# Reshaping a Nanobody Against a Streptomyces Cupredoxin-like Domain

The target is an EfeO-type cupredoxin-like domain-containing protein from Streptomyces. The binder is a nanobody, a single antibody domain that meets its target mainly through three loops, CDR1, CDR2 and CDR3. Both chains are numbered sequentially, without antibody numbering gaps.

Target: MLATACSNGDDQPASPSPAPSSSATAGTQSITMENFAFSPADLQVRPGEKITVVNKDSAAHTVTATEGDTFDTGNIPGGKSGTFTAPAEAGEYAFVCTFHPNMTGTLIVR

Starting nanobody: QVQLQESGGGLVQAGGSLRLSCAASGNILGKYLNGWYRQAPGKEREFVAAILPSGRTIYADSVKGRFTISRDNAKNTVYLQMNSLKPEDTAVYYCASYVRKYWGQGTQVTVSS

Structure prediction before any mutation:
Amino acid sequence: MLATACSNGDDQPASPSPAPSSSATAGTQSITMENFAFSPADLQVRPGEKITVVNKDSAAHTVTATEGDTFDTGNIPGGKSGTFTAPAEAGEYAFVCTFHPNMTGTLIVR
Amino acid sequence: QVQLQESGGGLVQAGGSLRLSCAASGNILGKYLNGWYRQAPGKEREFVAAILPSGRTIYADSVKGRFTISRDNAKNTVYLQMNSLKPEDTAVYYCASYVRKYWGQGTQVTVSS
């Protein structure tokens, strides 16, 4: 017996939506340099993660750790991109553009 | 509080040499990126040279082959050896330590033609 009952179901509660994915990817693997600033200025990444750095300014920039020799992209000419690898040790790592000392940020490795 | 004091500036003829020193009041320079910057009248401060804790060095293209940055960790002092000076090198020279963005007071370098 095929009994397809159309219920009058306009009272049916909506299924709850799944929460939006909360994987704000722990730090996008990307830093943009624009208007003499890093975006994001505070980037969270996993240990050993490769990070792409995009220079949207006409001036050259670097991403250089201020303590130790933990990372340094070297010169990234205007309009070019570079990469570096996050430290293997968890922690907070201040960085700067060596050409523009007020250009600062923090890499958070967790 | 860390203080940075530059010295060694002065008047020199084109083709001459000067050695700048940057003495820190704390024993901090060997742990951090340190640099030299300069500002000519009416211009923005520009990068000259930097030294990483490993001793690796970085130079602006305009000074490569003429300037040498070095560090003496025992004396907590960073140096800038400036050779083959040109009138374009005339500026106030500042050292910086990136611990907390400390700057020195600056030392004047004037290169006469």

All structures and outcomes here are computed: each verdict is a predicted change in binding, and nothing was measured in the lab.

The starting nanobody was modelled against two neighboring stretches of the target. The first, from Thr64 to Asp72, is mostly loop and carries three acidic residues, Glu67, Asp69 and Asp72. The second, from Val96 to Thr104, offers Thr98, Phe99 and Pro101.

In CDR1, the binder's Lys31 and Leu33 made backbone-to-backbone hydrogen bonds with the target's Gly68 and Thr66. Leu33 also covered Thr66 and Thr98, while Tyr32 lay against Glu67. In CDR2, Pro53 touched Gly68, the backbone of Ser54 hydrogen-bonded to Asp69, and Arg56 formed a salt bridge with Asp72. In CDR3, Tyr98 sat against Thr66, Val96 and Pro101, and Lys101 met Thr104. Framework residues Tyr37, Phe47 and Trp103 covered the area around Thr98, Phe99 and Pro101.

Each design below was compared with the running best, which at the outset was the starting nanobody.

## Arginine in place of Lys31, valine in place of Tyr32

This pair of CDR1 replacements was predicted to leave binding about unchanged, so the running best stayed as it was. Arg31 kept the backbone hydrogen bond with the target's Gly68, and Val32 still lay against Glu67. The likely reason is that the contacts were preserved, since a bond made by the backbone depends little on the side chain.

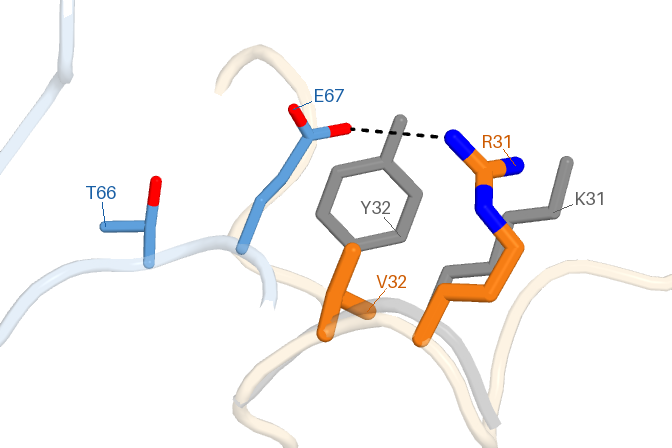
Arginine in place of Lys31 and valine in place of Tyr32, near the target's Thr66 and Glu67, with the old side chains gray, the new ones orange and the target's residues blue. Throughout, dashed lines are the polar contacts of just the one model drawn; only those that persist from model to model count as bonds in the text.

## Phenylalanine in place of Lys101

This CDR3 replacement was predicted to make little difference to binding, and the running best did not change. Lys101 had touched the target's Thr104; Phe101 leaned on Pro101 and Asn102 instead. One set of modest contacts was exchanged for another, which may be why the prediction hardly moved.

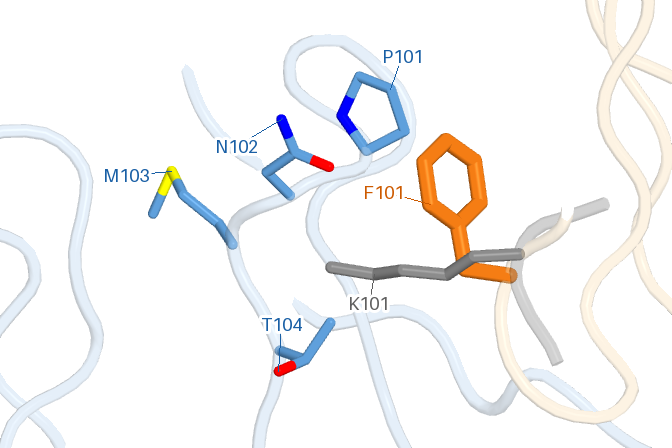
Phenylalanine in place of the binder's Lys101, near the target's Pro101, Asn102, Met103 and Thr104.

## Aspartate in place of Ser54, glutamate in place of Arg56

Together, these CDR2 replacements were predicted to impair binding severely, and neither was kept. Ser54 had bonded to the target's Asp69 through its backbone, and Arg56 had paired with Asp72. The new side chains could not be placed reliably. Still, charge offers a plausible reason: the pair put two acids beside two target acids and removed a positive partner. The design cannot say which replacement cost more.

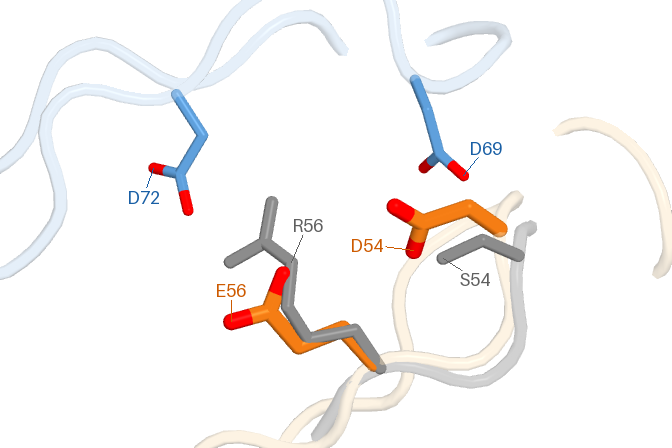
Aspartate in place of Ser54 and glutamate in place of Arg56, laid onto the earlier design's pose, near the target's Asp69 and Asp72.

## Asparagine in place of Tyr32

On its own, this replacement was predicted to be nearly neutral for binding, so Tyr32 remained in the running best. The tyrosine had rested on the target's Glu67, whereas Asn32 only grazed Thr66 and Glu67. The tyrosine's contact probably contributed little to the predicted affinity, in line with the earlier valine design.

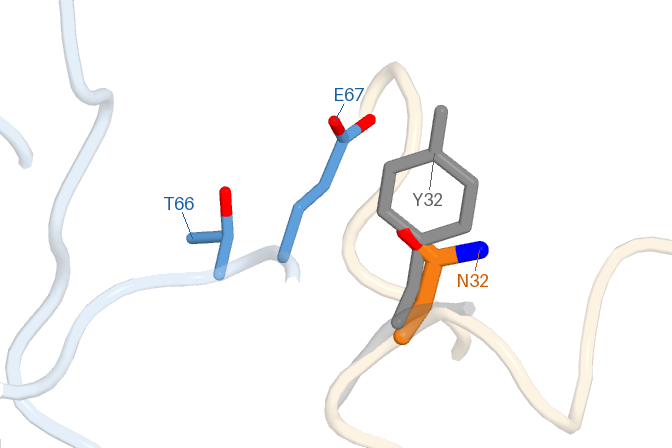
Asparagine in place of the binder's Tyr32, near the target's Thr66 and Glu67.

## Tyrosine in place of Arg56, phenylalanine in place of Tyr98

This pair was predicted to bind about as well as the running best, which was retained. Tyr56 had no lasting contact with the target, so the salt bridge to Asp72 was gone. Phe98 kept its predecessor's contacts with Thr66, Val96 and Pro101. Phenylalanine is tyrosine without the hydroxyl, so that group was probably not essential here. The neutral result also suggests that the salt bridge was not indispensable, although two changes may have offset each other.

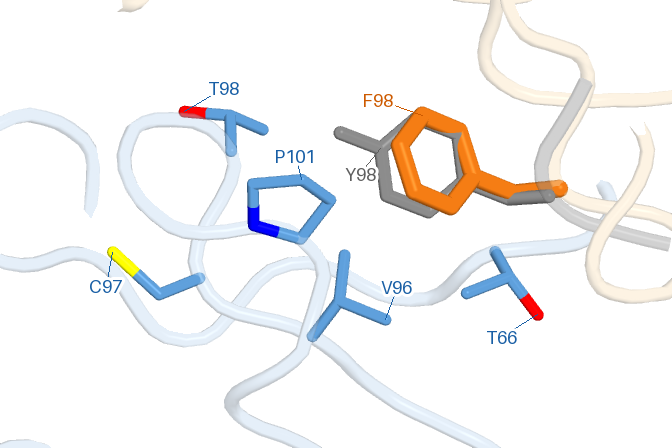
Phenylalanine in place of the binder's Tyr98, near the target's Thr66, Val96, Cys97, Thr98 and Pro101.

## Aspartate in place of Pro53, lysine in place of Arg56

The two replacements together were predicted to destabilize the complex, and the running best stood. Pro53 had touched the target's Gly68, and Arg56 had bridged to Asp72. The new side chains had no dependable placement. Because lysine keeps arginine's positive charge, the new acid near Asp69 and Asp72 is the likelier problem, but the pair was not separated.

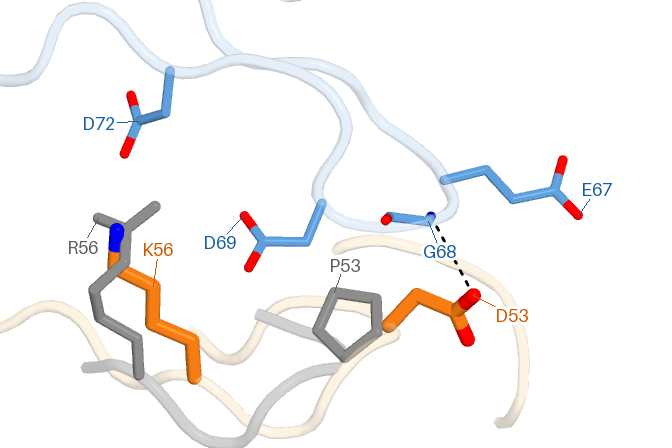
Aspartate in place of Pro53 and lysine in place of Arg56, near the target's Glu67, Gly68, Asp69 and Asp72.

## Glutamate in place of Leu52, tyrosine in place of Ser54

This CDR2 pair was predicted to weaken binding greatly, and it was not carried forward. Leu52 had made only light contact with the target's Thr64, Asp69 and Asp72, while the backbone of Ser54 had bonded to Asp69. The variant's own contacts could not be modelled dependably. A negative charge at position 52 would face two aspartates, and tyrosine is far bulkier than serine; either could have contributed.

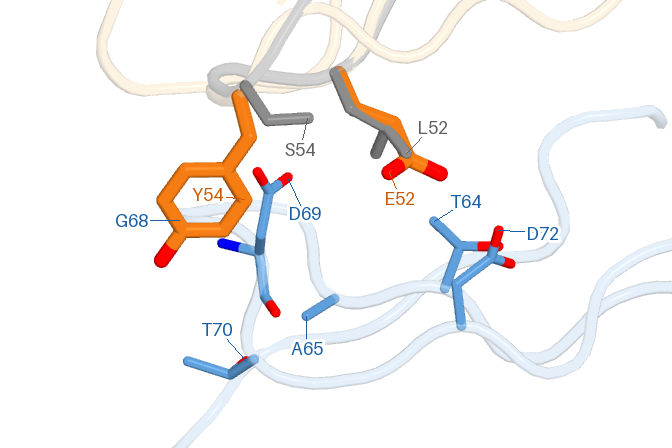
Glutamate in place of Leu52 and tyrosine in place of Ser54, laid onto the earlier design's pose, near the target's Thr64, Ala65, Gly68, Asp69, Thr70 and Asp72.

## Phenylalanine in place of Tyr32, valine in place of Lys101

This combination was predicted to impair binding, leaving the running best in place. Tyr32 had lain against the target's Glu67 and Lys101 against Thr104, but the new contacts were uncertain. The result is hard to explain: other replacements at each position had been predicted to be nearly neutral, including ones that removed the same hydroxyl or the same charge.

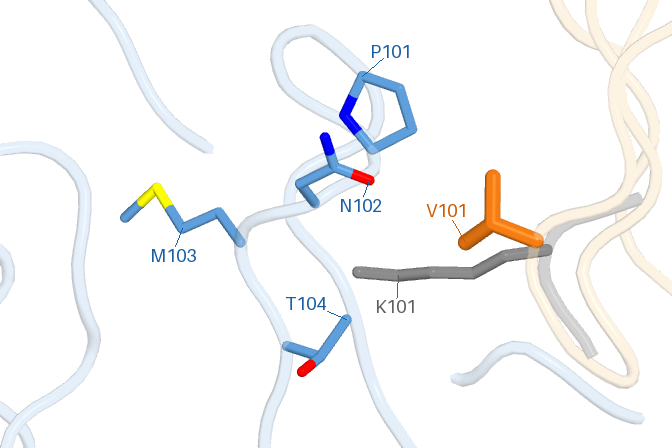
Valine in place of the binder's Lys101, near the target's Pro101, Asn102, Met103 and Thr104.

## Lysine in place of Leu33, lysine in place of Arg56

With both lysines in place, the complex was predicted to be less stable, so neither was adopted. Leu33 had covered the target's Thr66 and Thr98 as well as making its backbone bond to Thr66, and Arg56 had bridged to Asp72. The new positions were not resolved with any confidence. Lys56 preserves the charge, so swapping a greasy side chain for a charged one at position 33 is the more natural suspect, though not an isolated one.

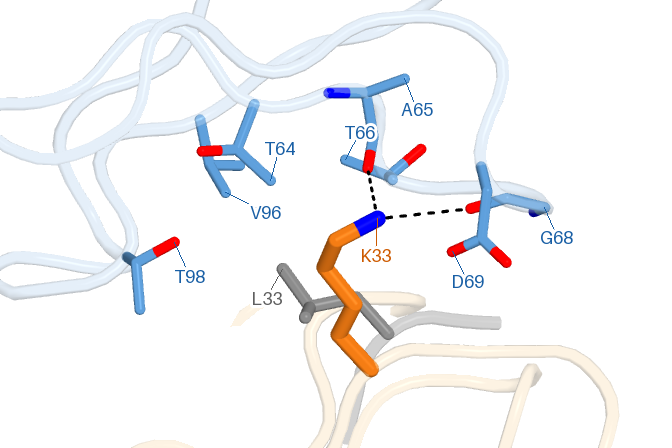
Lysine in place of the binder's Leu33, near the target's Thr64, Ala65, Thr66, Gly68, Asp69, Val96 and Thr98.

## Aspartate in place of Ser54, glycine in place of Tyr98

The pair was predicted to cause a large loss of binding, and the running best was unchanged. Ser54 had bonded to the target's Asp69 through its backbone, and Tyr98 had covered Thr66, Val96 and Pro101. No trustworthy contacts were modelled for the replacements. Asp54 adds negative charge near Asp69, and glycine has no side chain with which to cover the surface; their shares cannot be divided.

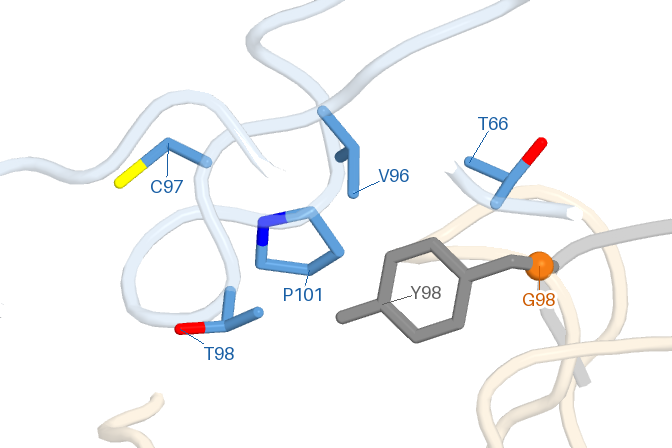
Glycine in place of the binder's Tyr98, laid onto the earlier design's pose, near the target's Thr66, Val96, Cys97, Thr98 and Pro101.

## Phenylalanine in place of Leu52, lysine in place of Arg56

These CDR2 replacements together were predicted to improve binding, and both were carried forward in a new running best. Where Leu52 had only brushed the target's Thr64, Asp69 and Asp72, Phe52 rested firmly against all three. Lys56 kept the salt bridge with Asp72. Pro53 also reached Asp69, and Ile58 reached Thr98. The larger aromatic surface at position 52 is a plausible source of the gain, but the lysine came with it.

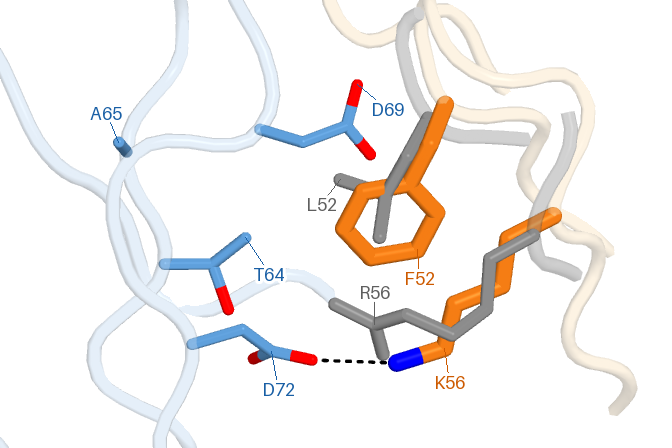
Phenylalanine in place of Leu52 and lysine in place of Arg56, near the target's Thr64, Ala65, Asp69 and Asp72.

## Asparagine in place of Tyr98

This single CDR3 replacement was predicted to strengthen binding further, and Asn98 joined the running best. The tyrosine's broad contact with the target's Thr66, Val96 and Pro101 gave way to a hydrogen bond with Thr66. Nearby, Val99 now touched Pro101 and Arg100 touched Thr104. A smaller, polar side chain may suit Thr66 while letting its neighbors sit closer.

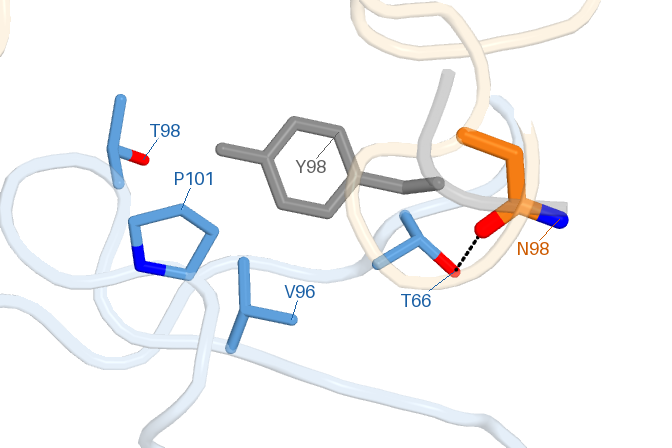
Asparagine in place of the binder's Tyr98, near the target's Thr66, Val96, Thr98 and Pro101.

## Histidine in place of Phe52, histidine in place of Asn98

The two histidines were predicted to impair binding, so Phe52 and Asn98 stayed. His52 touched only the target's Asp72, losing Thr64 and Asp69. His98 lay against Thr66 and Pro101 but lacked asparagine's hydrogen bond. Contacts from Ile58, Val99 and Arg100 disappeared too. The reduced contact fits the weaker prediction, without showing which histidine mattered more.

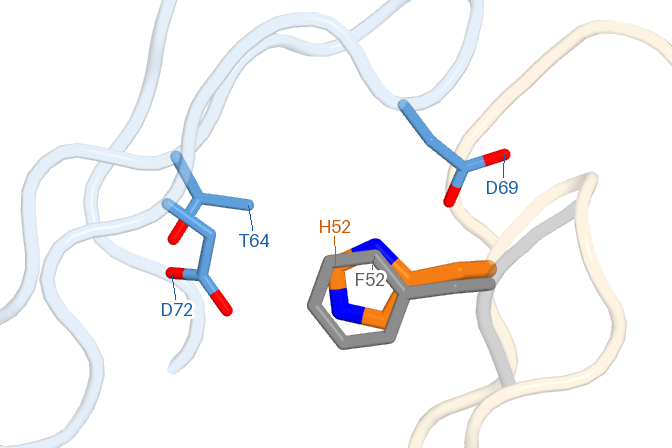
Histidine in place of the binder's Phe52, near the target's Thr64, Asp69 and Asp72.

## Valine in place of Ile58, glycine in place of Arg100

Together, these replacements were predicted to improve binding, and both entered the running best. The contacts do not explain why. Ile58 had rested on the target's Thr98, while Val58 just reached Phe99. Arg100 had touched Thr66, Ala94, Val96 and Thr104 and hydrogen-bonded to the backbone of Gly105; Gly100 made only slight contact with Pro101. The modelled interface lost contacts, yet the prediction rose.

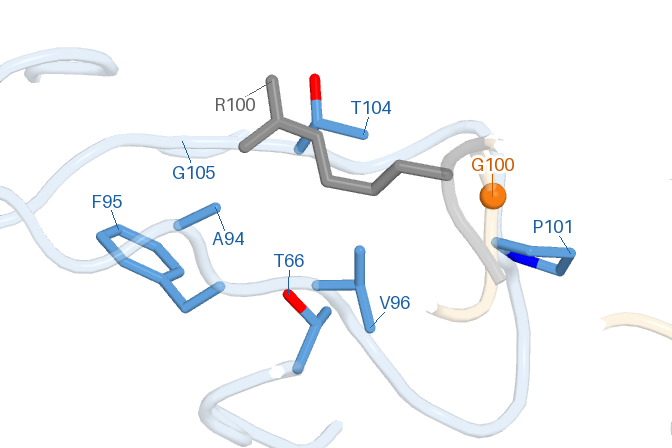
Glycine in place of the binder's Arg100, near the target's Thr66, Ala94, Phe95, Val96, Pro101, Thr104 and Gly105.

## Tryptophan in place of Phe52

This replacement was predicted to bind on a par with the running best, which kept Phe52. Trp52 covered the same target residues, Thr64, Asp69 and Asp72, though Pro53 lost its touch on Asp69. Both side chains are large and aromatic, which probably accounts for the similar result.

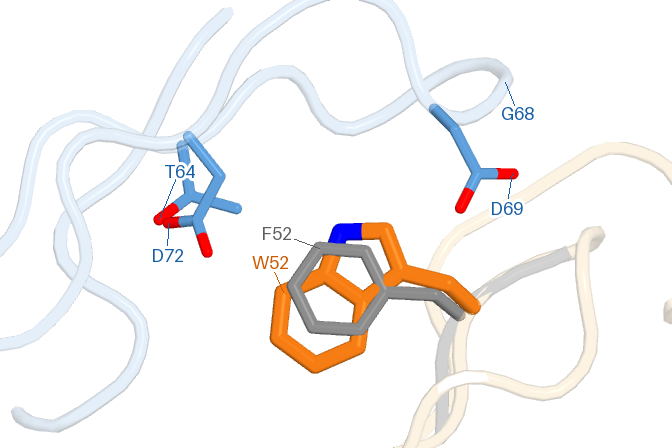
Tryptophan in place of the binder's Phe52, near the target's Thr64, Gly68, Asp69 and Asp72.

## Arginine in place of Lys31, threonine in place of Leu33

This CDR1 pair was predicted to destabilize the complex severely, and the running best was kept. Arg31 held its backbone bond to the target's Gly68 and gained a salt bridge with Glu67. Thr33 kept the backbone bond to Thr66 but lost leucine's side-chain cover there. That lost greasy contact is the likelier cause, since Arg31 had appeared in a nearly neutral design before, but the two were not tested apart here.

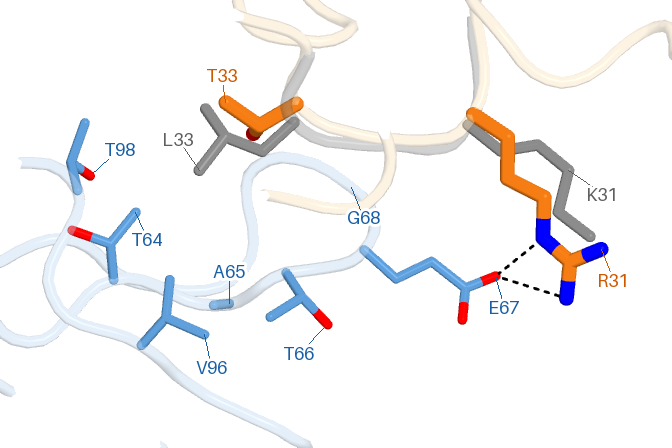
Arginine in place of Lys31 and threonine in place of Leu33, near the target's Thr64, Ala65, Thr66, Glu67, Gly68, Val96 and Thr98.

## Glutamine in place of Gly100

This replacement was predicted to weaken binding, so Gly100 remained. Gln100 rested on the target's Thr104, and Lys31 gained a salt bridge with Glu67. More contacts therefore did not mean a better prediction. A larger side chain may simply fit poorly at position 100, although the contacts do not show a clash.

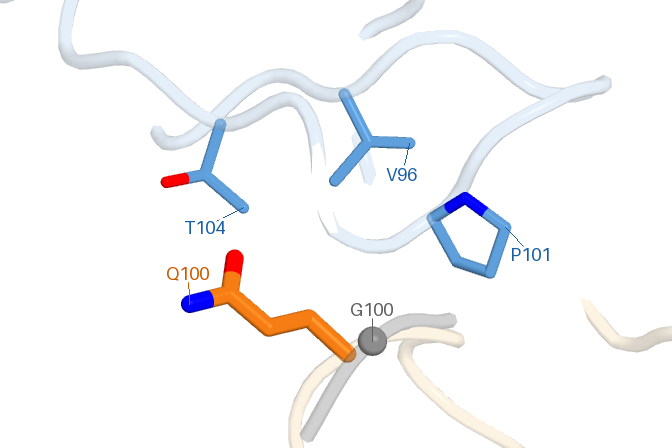
Glutamine in place of the binder's Gly100, near the target's Val96, Pro101 and Thr104.

## Glycine in place of Asn98

By itself, this replacement was predicted to impair binding severely, and Asn98 was retained. Gly98 only skimmed the target's Thr66, without the hydrogen bond, and Leu33 lost its own contact with Thr66. Lys31 gained a salt bridge with Glu67, which evidently did not compensate in the prediction. The absence of a polar side chain is a likely reason for the loss.

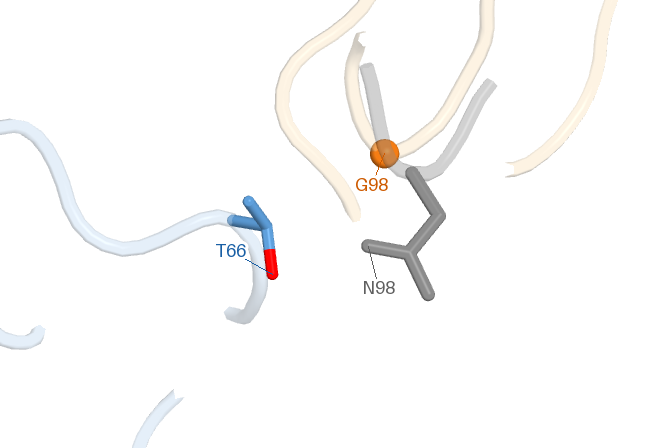
Glycine in place of the binder's Asn98, near the target's Thr66.

## Glutamine in place of Phe52, leucine in place of Val99

The pair was predicted to impair binding, and neither replacement was adopted. Gln52 made only faint contact with the target's Thr64, Asp69 and Asp72, where phenylalanine had covered them well. Leu99 stayed on Val96 but lost Pro101. Losing the aromatic ring fits the weaker prediction, but leucine may have contributed as well.

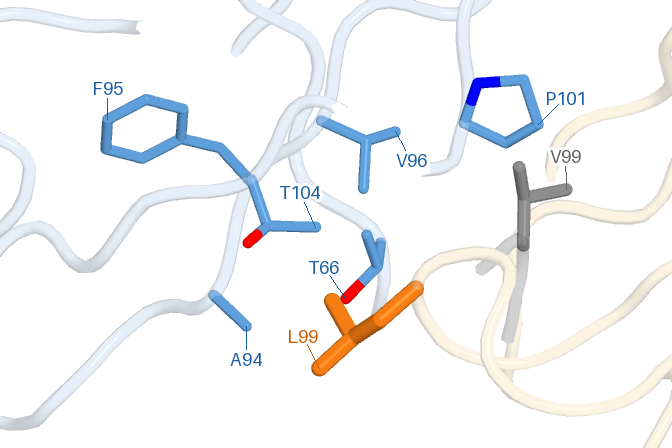
Leucine in place of the binder's Val99, near the target's Thr66, Ala94, Phe95, Val96, Pro101 and Thr104.

## The final design

The overall best was the design that introduced Val58 and Gly100. Relative to the starting nanobody, it carries phenylalanine in place of Leu52, lysine in place of Arg56, valine in place of Ile58, asparagine in place of Tyr98 and glycine in place of Arg100. It was predicted to bind far better than the start.

Final nanobody: QVQLQESGGGLVQAGGSLRLSCAASGNILGKYLNGWYRQAPGKEREFVAAIFPSGKTVYADSVKGRFTISRDNAKNTVYLQMNSLKPEDTAVYYCASNVGKYWGQGTQVTVSS

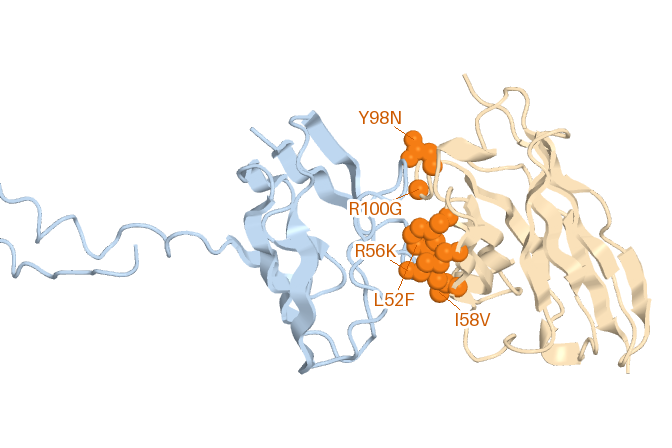
The whole final complex, with the target pale blue, the binder pale orange and the side chains that differ from the start shown as orange spheres.

## What this target wants from a binder

The predictions favor a large aromatic side chain at binder position 52, lying over the target's Thr64, Asp69 and Asp72. Phenylalanine and tryptophan scored alike, while histidine, glutamine and glutamate each appeared in weaker designs, always alongside another change.

At position 98, they favor asparagine, whose hydrogen bond reaches the target's Thr66. The single replacements give this lesson firm footing within the model: asparagine was preferred to tyrosine, and glycine was much worse than asparagine.

Position 33 appears to need a greasy side chain against Thr66. Lysine and threonine both accompanied losses, though never alone. Position 100 favors glycine over glutamine; its advantage over arginine is less certain, because valine arrived at position 58 in the same design.

Near Asp69 and Asp72, the predictions favor avoiding added acids. Every design with a new aspartate or glutamate at positions 52, 53, 54 or 56 lost predicted binding, though always in a pair. Serine at 54 is the safe choice. A positive residue at 56 can pair with Asp72, but a neutral result without that salt bridge suggests it helps less than its charge implies.

Positions 31, 32 and 101 look more forgiving, with some combinations still costly. Finally, contact counting is a poor guide here: new salt bridges to Glu67 appeared in weaker designs, while the step to the final design gave contacts up.